# Mutating a minibinder against an Orbiculariae kinase domain protein

The target is a protein kinase domain-containing protein from Orbiculariae, possibly just one domain of it: MEFLFINKNKKYGAVDENMGRNWCKRMCQALRYCHKKGVAHRDLKCDNLLLDKDLQMKIGDFGFCCRSKDPHTGKSILSDTYCGSSSYVAPEVIESQPYDPIAADLWSAGVCIYVILNNAMPFDDSNLTRMHDDQVSRNWDFSPKVKKNLSSSAKNLVERLLEPDPAQRPTMEQVLNCSWLR

The starting 69-residue minibinder is: MKLSKDEKEEVATLYQIQAHLLKVEDPALKKRAEKSGSPEARERFERHDKYFDEFLKFANDFLKKLFAQ

Folding the sequences together gives this model.
Amino acid sequence: MEFLFINKNKKYGAVDENMGRNWCKRMCQALRYCHKKGVAHRDLKCDNLLLDKDLQMKIGDFGFCCRSKDPHTGKSILSDTYCGSSSYVAPEVIESQPYDPIAADLWSAGVCIYVILNNAMPFDDSNLTRMHDDQVSRNWDFSPKVKKNLSSSAKNLVERLLEPDPAQRPTMEQVLNCSWLR
Amino acid sequence: MKLSKDEKEEVATLYQIQAHLLKVEDPALKKRAEKSGSPEARERFERHDKYFDEFLKFANDFLKKLFAQ
């Protein structure tokens, strides 16, 4: 049995909503696990080669994330490093200010869910100033064909995750309890 | 360290998600590099494309070993 069917040249279009729900739930469960340990997944895009090594060494706890909370105080450790693919980064990451990497992960999860459901990127990152403007003004939407067929609960979850104010984003626990992933 | 069947399937699903995300972005980066002609856009595409090839080889090899246990 082939475990991965992915080929760079093979034509697979958008994932249907039921398969997408299953993928998104698994991803969110993994992120919740990391977040409960005070670990953000932020370096998935920054350190692709180290991800391979870390995953091989830490398979049982998905330990390819960086720390996000001080284990002694429980306070958030604000990250001031911009890294990785800009197409997935939250608007506060672009602003070159300290940010909460747990909240930034929720935005990136929203982009992932969008890509899974829409088979396209929600933001054009060829100009970071323009991308930031689009993010903050909520200048994104599903393609017309996808929007017509996608359930309202799926659309609502993506909208909640692609919230420009990191303080207003849900936690991963809240995401997993939403109607679409329950 | 041994993983349960459910844990093995969870890891496989996460790799499938990442591979799908790379597959969606890869042609977009290639098209952008071709339209702009800039060396920076070409380098970004080539770095992503190389990582995508390396990721697919690693993930397929790893999962084959993992499920053979």

Every structure here, and every gain or loss in binding, is computed rather than measured.

## 1. Is L56Y/F62M a predicted upgrade over the starting design?

No, it is a large predicted downgrade. Both positions lie in the binder's second helix, where L56 grazes target I6 and K8, and F62 rests against target I59. The variant has no reliable modelled placement, so its new contacts are unknown. Tyrosine may be too bulky at 56, or flexible methionine may replace the ring at 62 poorly. The starting design remains the current lead.

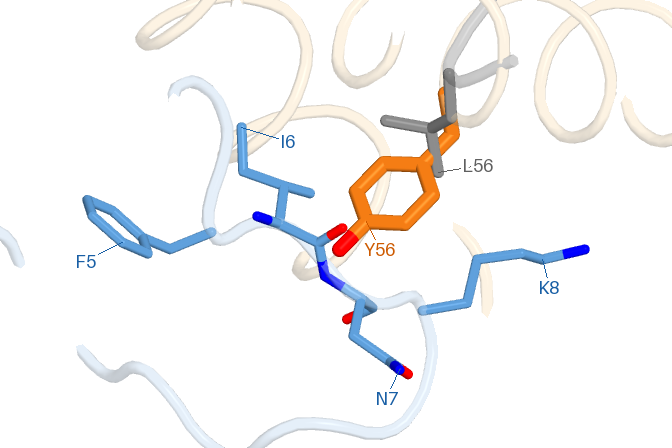
L56Y is overlaid on the earlier pose near target I6 and K8, with the old side chain gray, the new one orange and target residues blue. The close-ups each come from a single predicted structure, whose polar contacts are dashed; some don't hold up in repeat predictions, and the text doesn't count them.

## 2. A19I/R44Y: keep or toss, on predicted binding?

Toss; predicted binding worsens sharply. A19, in the binder's first helix, sits against target I6. R44, in the second, hydrogen bonds to target S85 and forms a salt bridge with D125. No dependable pose emerges for the variant. Tyrosine cannot supply arginine's positive charge, and branched isoleucine may crowd a spot that suits alanine, so either could be responsible.

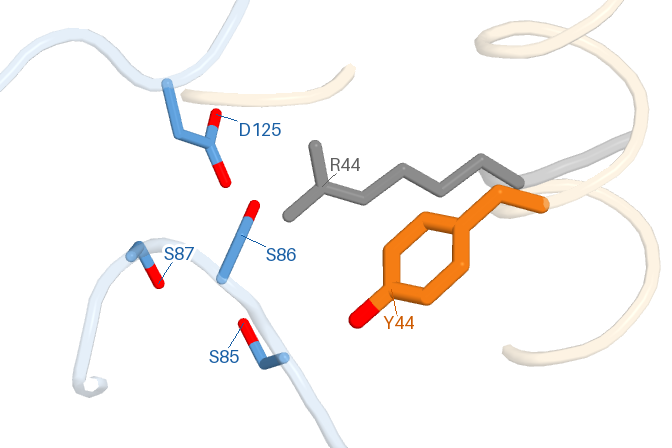
R44Y is overlaid on the earlier pose near target S85 and D125.

## 3. Q18W/N60W should bind better than the current lead: agree or disagree?

Disagree; it is predicted to bind far worse. Binder Q18, in the first helix, only brushes target L44, while N60, in the second, lies against target L4. Two modest polar side chains become the largest aromatic one, and the variant finds no convincing position on the target. A light contact need not mean there is room for tryptophan.

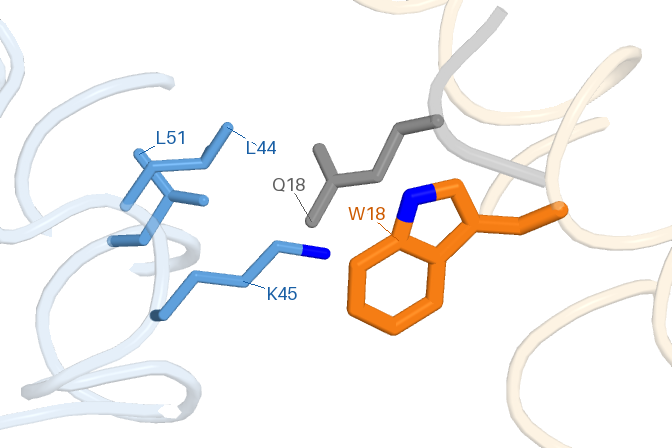
Q18W is overlaid on the earlier pose near target L44, K45 and L51.

## 4. Where does R44E/D53N fall: stronger binder, weaker binder or no change?

Much weaker, by prediction. In the second helix, binder E44 loses arginine's hydrogen bond to target S85 and salt bridge to D125, and merely skims G84 and S85. N53 hydrogen bonds to target K8, where D53 had packing and a salt bridge. The binder shifts: its I17 reaches target L49 and its N60 bonds to the backbone of target I6, but its L63 leaves target F3.

The new contacts apparently cannot make up for two lost charge pairs. Both replacements of R44 remove its positive charge, which suggests that it matters, though neither is tested alone.

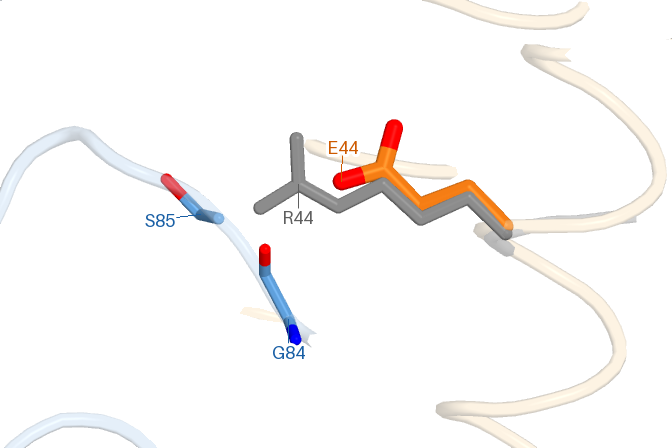
R44E is shown near target G84 and S85, with the old binder overlaid on the new pose.

## 5. Would D6E/T13D give the target a stronger partner than the current lead?

No, a far weaker one is predicted. Both mutations are in the first helix. Binder D6 has no lasting target contact, whereas T13 nestles against target W23 and R26. The variant's placement is uncertain. Aspartate might seem a match for that arginine, but it lacks threonine's methyl group and is costly to bury beside tryptophan, making T13D the likelier culprit.

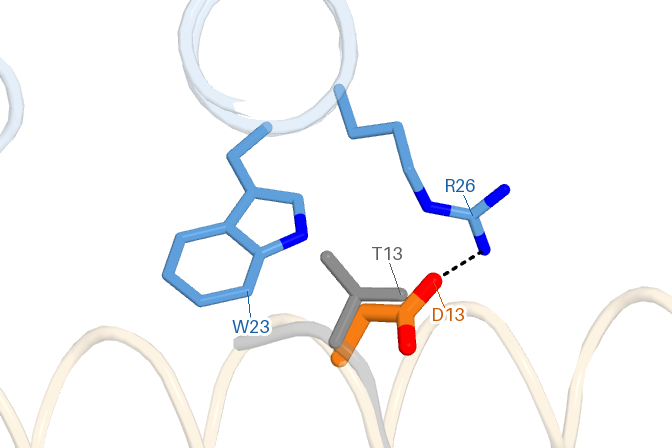
T13D is shown with target W23 and R26.

## 6. Is E10F/Q18R expected to enhance affinity, reduce it or be neutral?

It greatly reduces predicted affinity. In the first helix, binder E10 lies along target R26, and Q18 has its faint contact with target L44. The variant has no trustworthy pose. A rigid ring may fit poorly at 10, and arginine at 18 would bring a positive charge near target K45. Both larger replacements of Q18 belong to losing pairs, hinting at limited room.

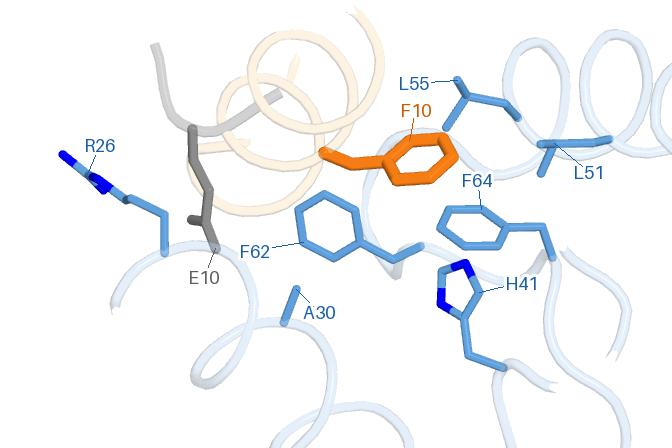
E10F is overlaid on the earlier pose near target R26, A30 and L55.

## 7. Does E25Y/R32K upgrade the current lead's predicted binding?

No, the prediction is a steep downgrade. Binder E25, in the first helix, hydrogen bonds to target S85 and S87, although it sits near the like-charged D125. R32, further along, forms salt bridges with target D124 and D125 and touches S126. The variant cannot be placed reliably.

Tyrosine would remove the repulsion but probably disrupt the serine bonds. Lysine keeps the charge but lacks arginine's broad, forked tip, which is well suited to bridging two carboxylates.

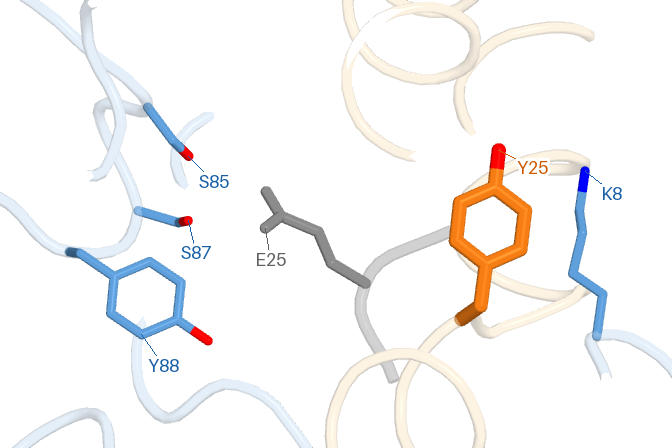
E25Y is overlaid on the earlier pose near target S85, S87 and Y88.

## 8. Should D49P/Y51V be kept or tossed?

Tossed; modelled binding falls a long way. In the second helix, binder D49 forms a salt bridge with target K8, while Y51 makes no consistent target contact. No clear binding arrangement appears for the variant. Proline removes the charge and a backbone hydrogen bond donor that helices rely on. Valine also favors helices only weakly, so the damage may extend to the binder's fold.

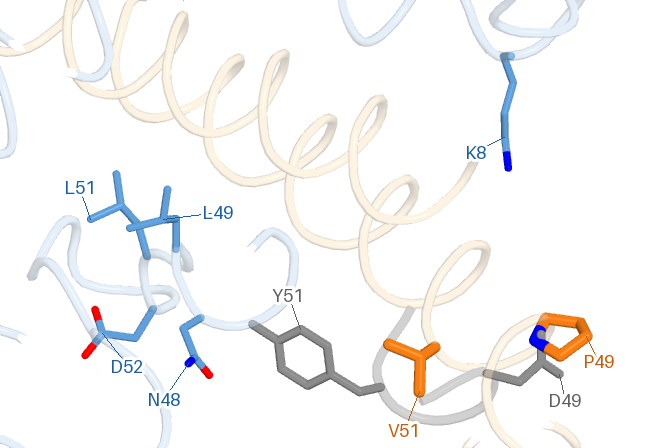
Y51V and D49P are shown with target K8, N48, L49 and L51.

## 9. Suppose L3W/A59P is claimed to beat the current lead: do the predictions agree?

They disagree, making it a much poorer binder. Binder L3, in the opening loop, touches target I59, and A59, in the second helix, just reaches target L4. The variant lacks a credible pose. Proline could kink the helix, which would be explanation enough, so this pair says little about an aromatic ring at position 3.

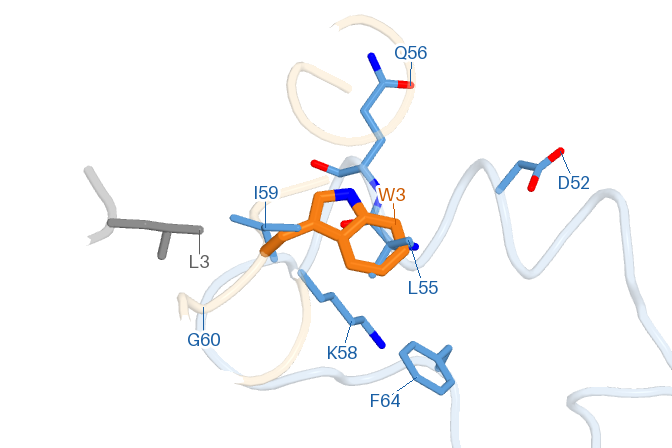
L3W is overlaid on the earlier pose near target L55, K58 and I59.

## 10. Does E10L/I17F sort as stronger, weaker or unchanged?

Far weaker, as computed. Within the first helix, binder E10 contacts target R26 and I17 presses against target W23. The variant does not settle into a reliable pose. Phenylalanine keeps position 17 hydrophobic, but its wide, flat ring may not fit where isoleucine does. Branched leucine may also lie less easily along the arginine than glutamate's unbranched stem.

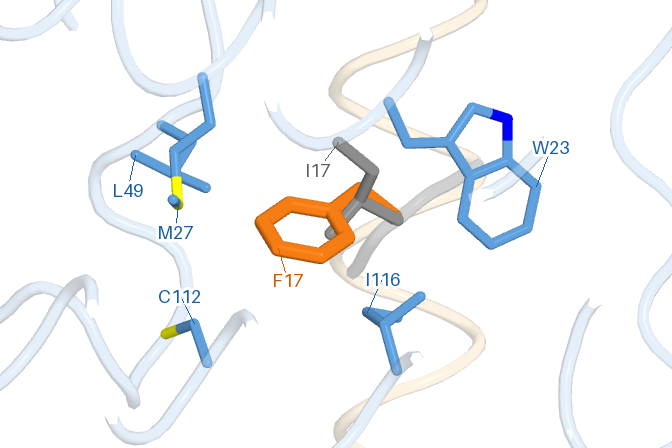
I17F is shown with target W23, M27, L49 and I116.

## 11. Might the target find a stronger partner in H20F/N60E?

Yes, a stronger partner is predicted. Binder H20, in the first helix, contacts target V15 and W23. F20 keeps both and adds I6, V115, I116 and N119. In the second helix, E60 only grazes target F3 and L4, where N60 sat firmly against L4. Binder Q16 also gains a hydrogen bond to the backbone of target F5.

Phenylalanine plausibly fills this largely hydrophobic pocket better than polar histidine. The contacts point to H20F, although the pairing leaves that unproven. Both mutations are carried forward in the new current lead.

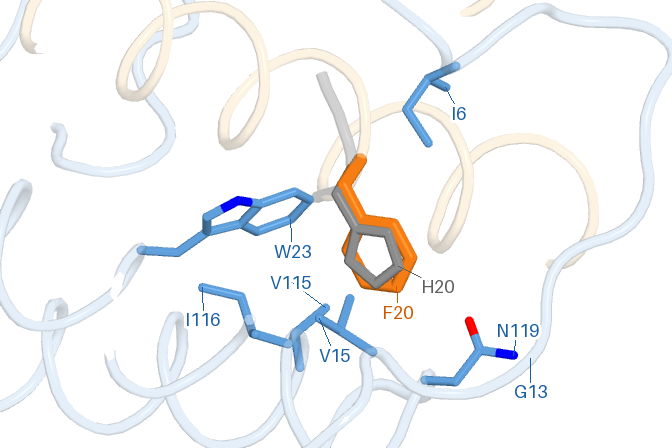
H20F is shown with target I6, V15, W23, V115, I116 and N119.

## 12. How does I17L/K64E classify: affinity-enhancing, affinity-reducing or neutral?

Strongly affinity-reducing in the prediction, so the current lead stays. Binder I17, in the first helix, leans on target W23, and K64, in the second, on target F3. The variant's position is unresolved. Leucine moves the side chain's branch point, while glutamate shortens lysine's hydrocarbon stretch and reverses its charge. With both I17F and I17L in losing pairs, isoleucine's particular shape may matter.

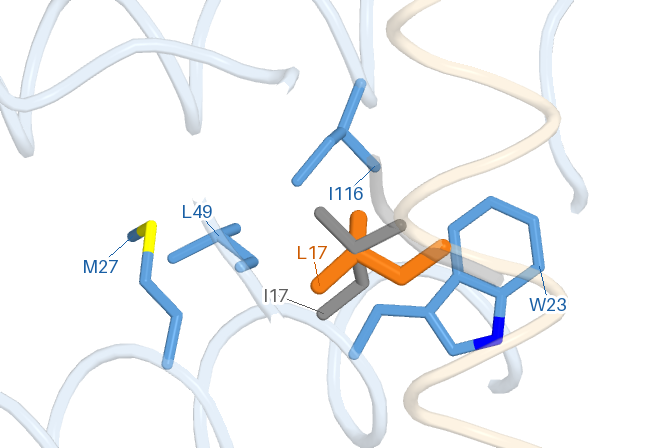
I17L is shown with target W23, M27, L49 and I116.

## 13. Is Q16A/K23R an upgrade in modelled binding?

No, it is a predicted downgrade and is dropped. Both mutations sit in the first helix. Binder A16 still touches target L4 and W23 but loses glutamine's packing and backbone hydrogen bond with F5. R23 retains target I6 and Y12, yet gives up lysine's packing on K8 and bonds to the K8 and K10 backbones, bonding to N119 instead.

The binder shifts, bringing its L14 onto target L51 and its E60 onto target F5, while its F67 leaves target F3. Losing those backbone bonds probably loosens its hold on the target's N-terminal loop.

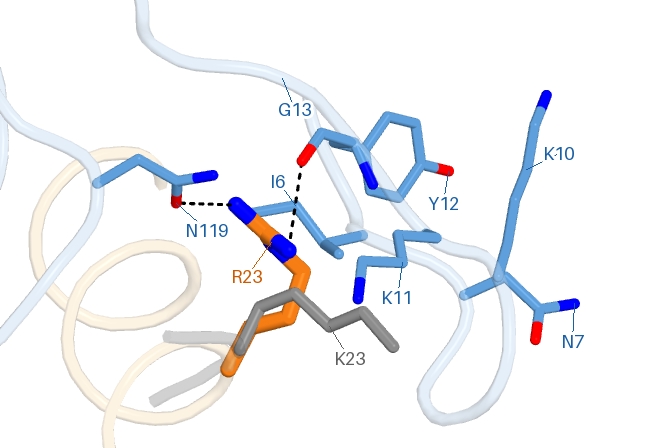
K23R is shown with target I6, K10, Y12 and N119.

## 14. Keep or toss L56V/F58Y?

Toss; expected binding is much worse. In the current lead's second helix, L56 contacts target K8 and F58 contacts target L50. The variant yields no dependable pose. Valine has less reach than leucine, and tyrosine adds a hydroxyl that may be hard to bury. Position 56 has now fared badly with both a larger and a smaller residue, each time alongside another mutation.

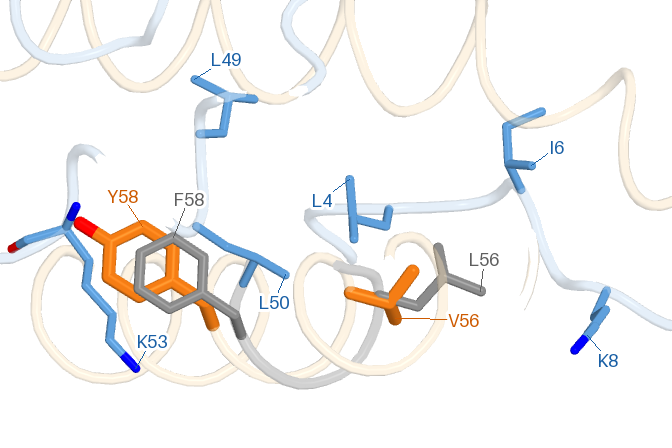
F58Y and L56V are overlaid on the earlier pose near target K8, L49 and L50.

## 15. F58Q/F67Y ought to outbind the current lead: agree or disagree?

Disagree; its computed binding is far poorer, and the lead stands. Binder F58 and F67, both in the second helix, rest on target L50 and F3, respectively. The variant cannot be positioned with confidence. Both mutations add polarity at hydrophobic contacts. Together with F58Y, this suggests that position 58 prefers a nonpolar side chain.

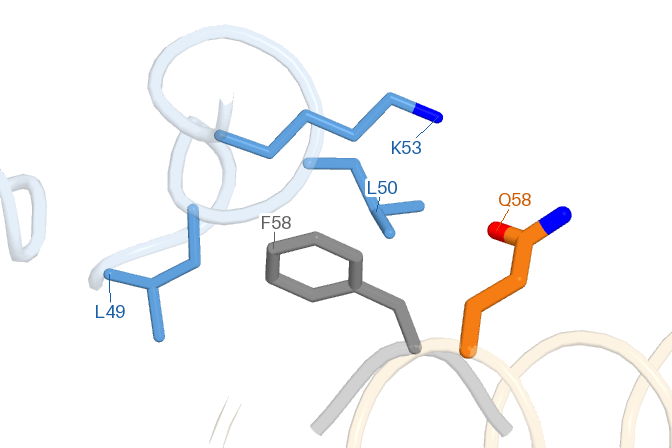
F58Q is overlaid on the earlier pose near target L49, L50 and K53.

## 16. Which bin takes L3F/E10M: stronger, weaker or no change?

Stronger, by prediction. In the current lead, L3 of the binder's opening loop has no persistent target contact, whereas phenylalanine there packs against target L55, K58, I59 and F62. M10, in the first helix, lies along target R26 as E10 did. Binder D6 gains a salt bridge to R26, and binder E7 and L14 gain contacts with target L55 and L51, respectively.

The ring seems to anchor the loop on a mostly hydrophobic patch. Methionine, unbranched like glutamate's stem, may fit where phenylalanine and leucine would not, though the accompanying mutations confound that comparison. Both mutations are kept.

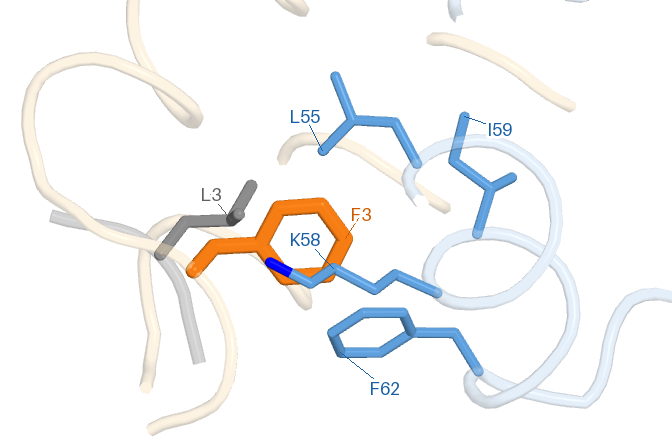
L3F is shown with target L55, K58, I59 and F62.

## What does this target want from a binder?

The best design overall carries L3F/E10M/H20F/N60E. It is predicted to bind far better than the starting design, with a confidently modelled interface.

Its sequence is: MKFSKDEKEMVATLYQIQAFLLKVEDPALKKRAEKSGSPEARERFERHDKYFDEFLKFAEDFLKKLFAQ

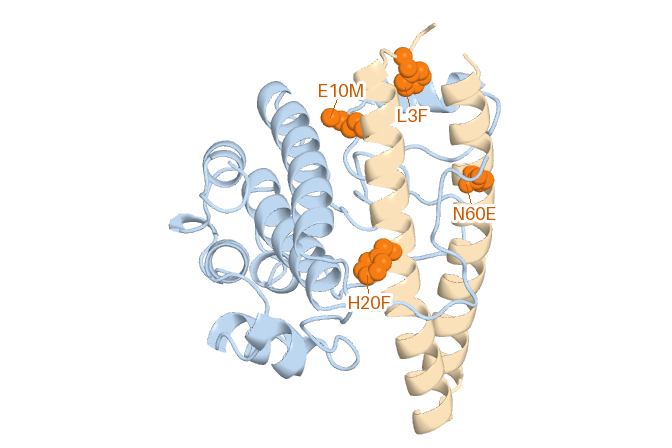
The final complex shows the target in pale blue, the binder in pale orange and side chains that differ from the start as orange spheres.

The predictions favor well-fitted hydrophobic anchors: phenylalanine at binder position 20 among target I6, V15, W23 and I116, and at position 3 against target L55, I59 and F62. They also favor retaining binder T13 and I17 beside target W23, an unbranched side chain at 10 along target R26, and nonpolar rings at 58 and 62. In the final model, binder F58 meets target F64, C66 and L78, while binder L63, K64 and F67 cover target F3.

Around this core, the favored designs keep specific polar partners. Binder Q16 and K23 bond to the backbone of the target's N-terminal loop, and binder D49 and D53 pair with target K8. Binder R32 and R44 meet the acidic patch at target D124 and D125, and binder E25 bonds to target S85.

The predictions discourage helix prolines, lost salt bridges, added polarity at hydrophobic contacts and extra bulk at position 18. Even conservative swaps appear in losing variants. Because every mutation comes paired with another, each preference for a single position remains an inference.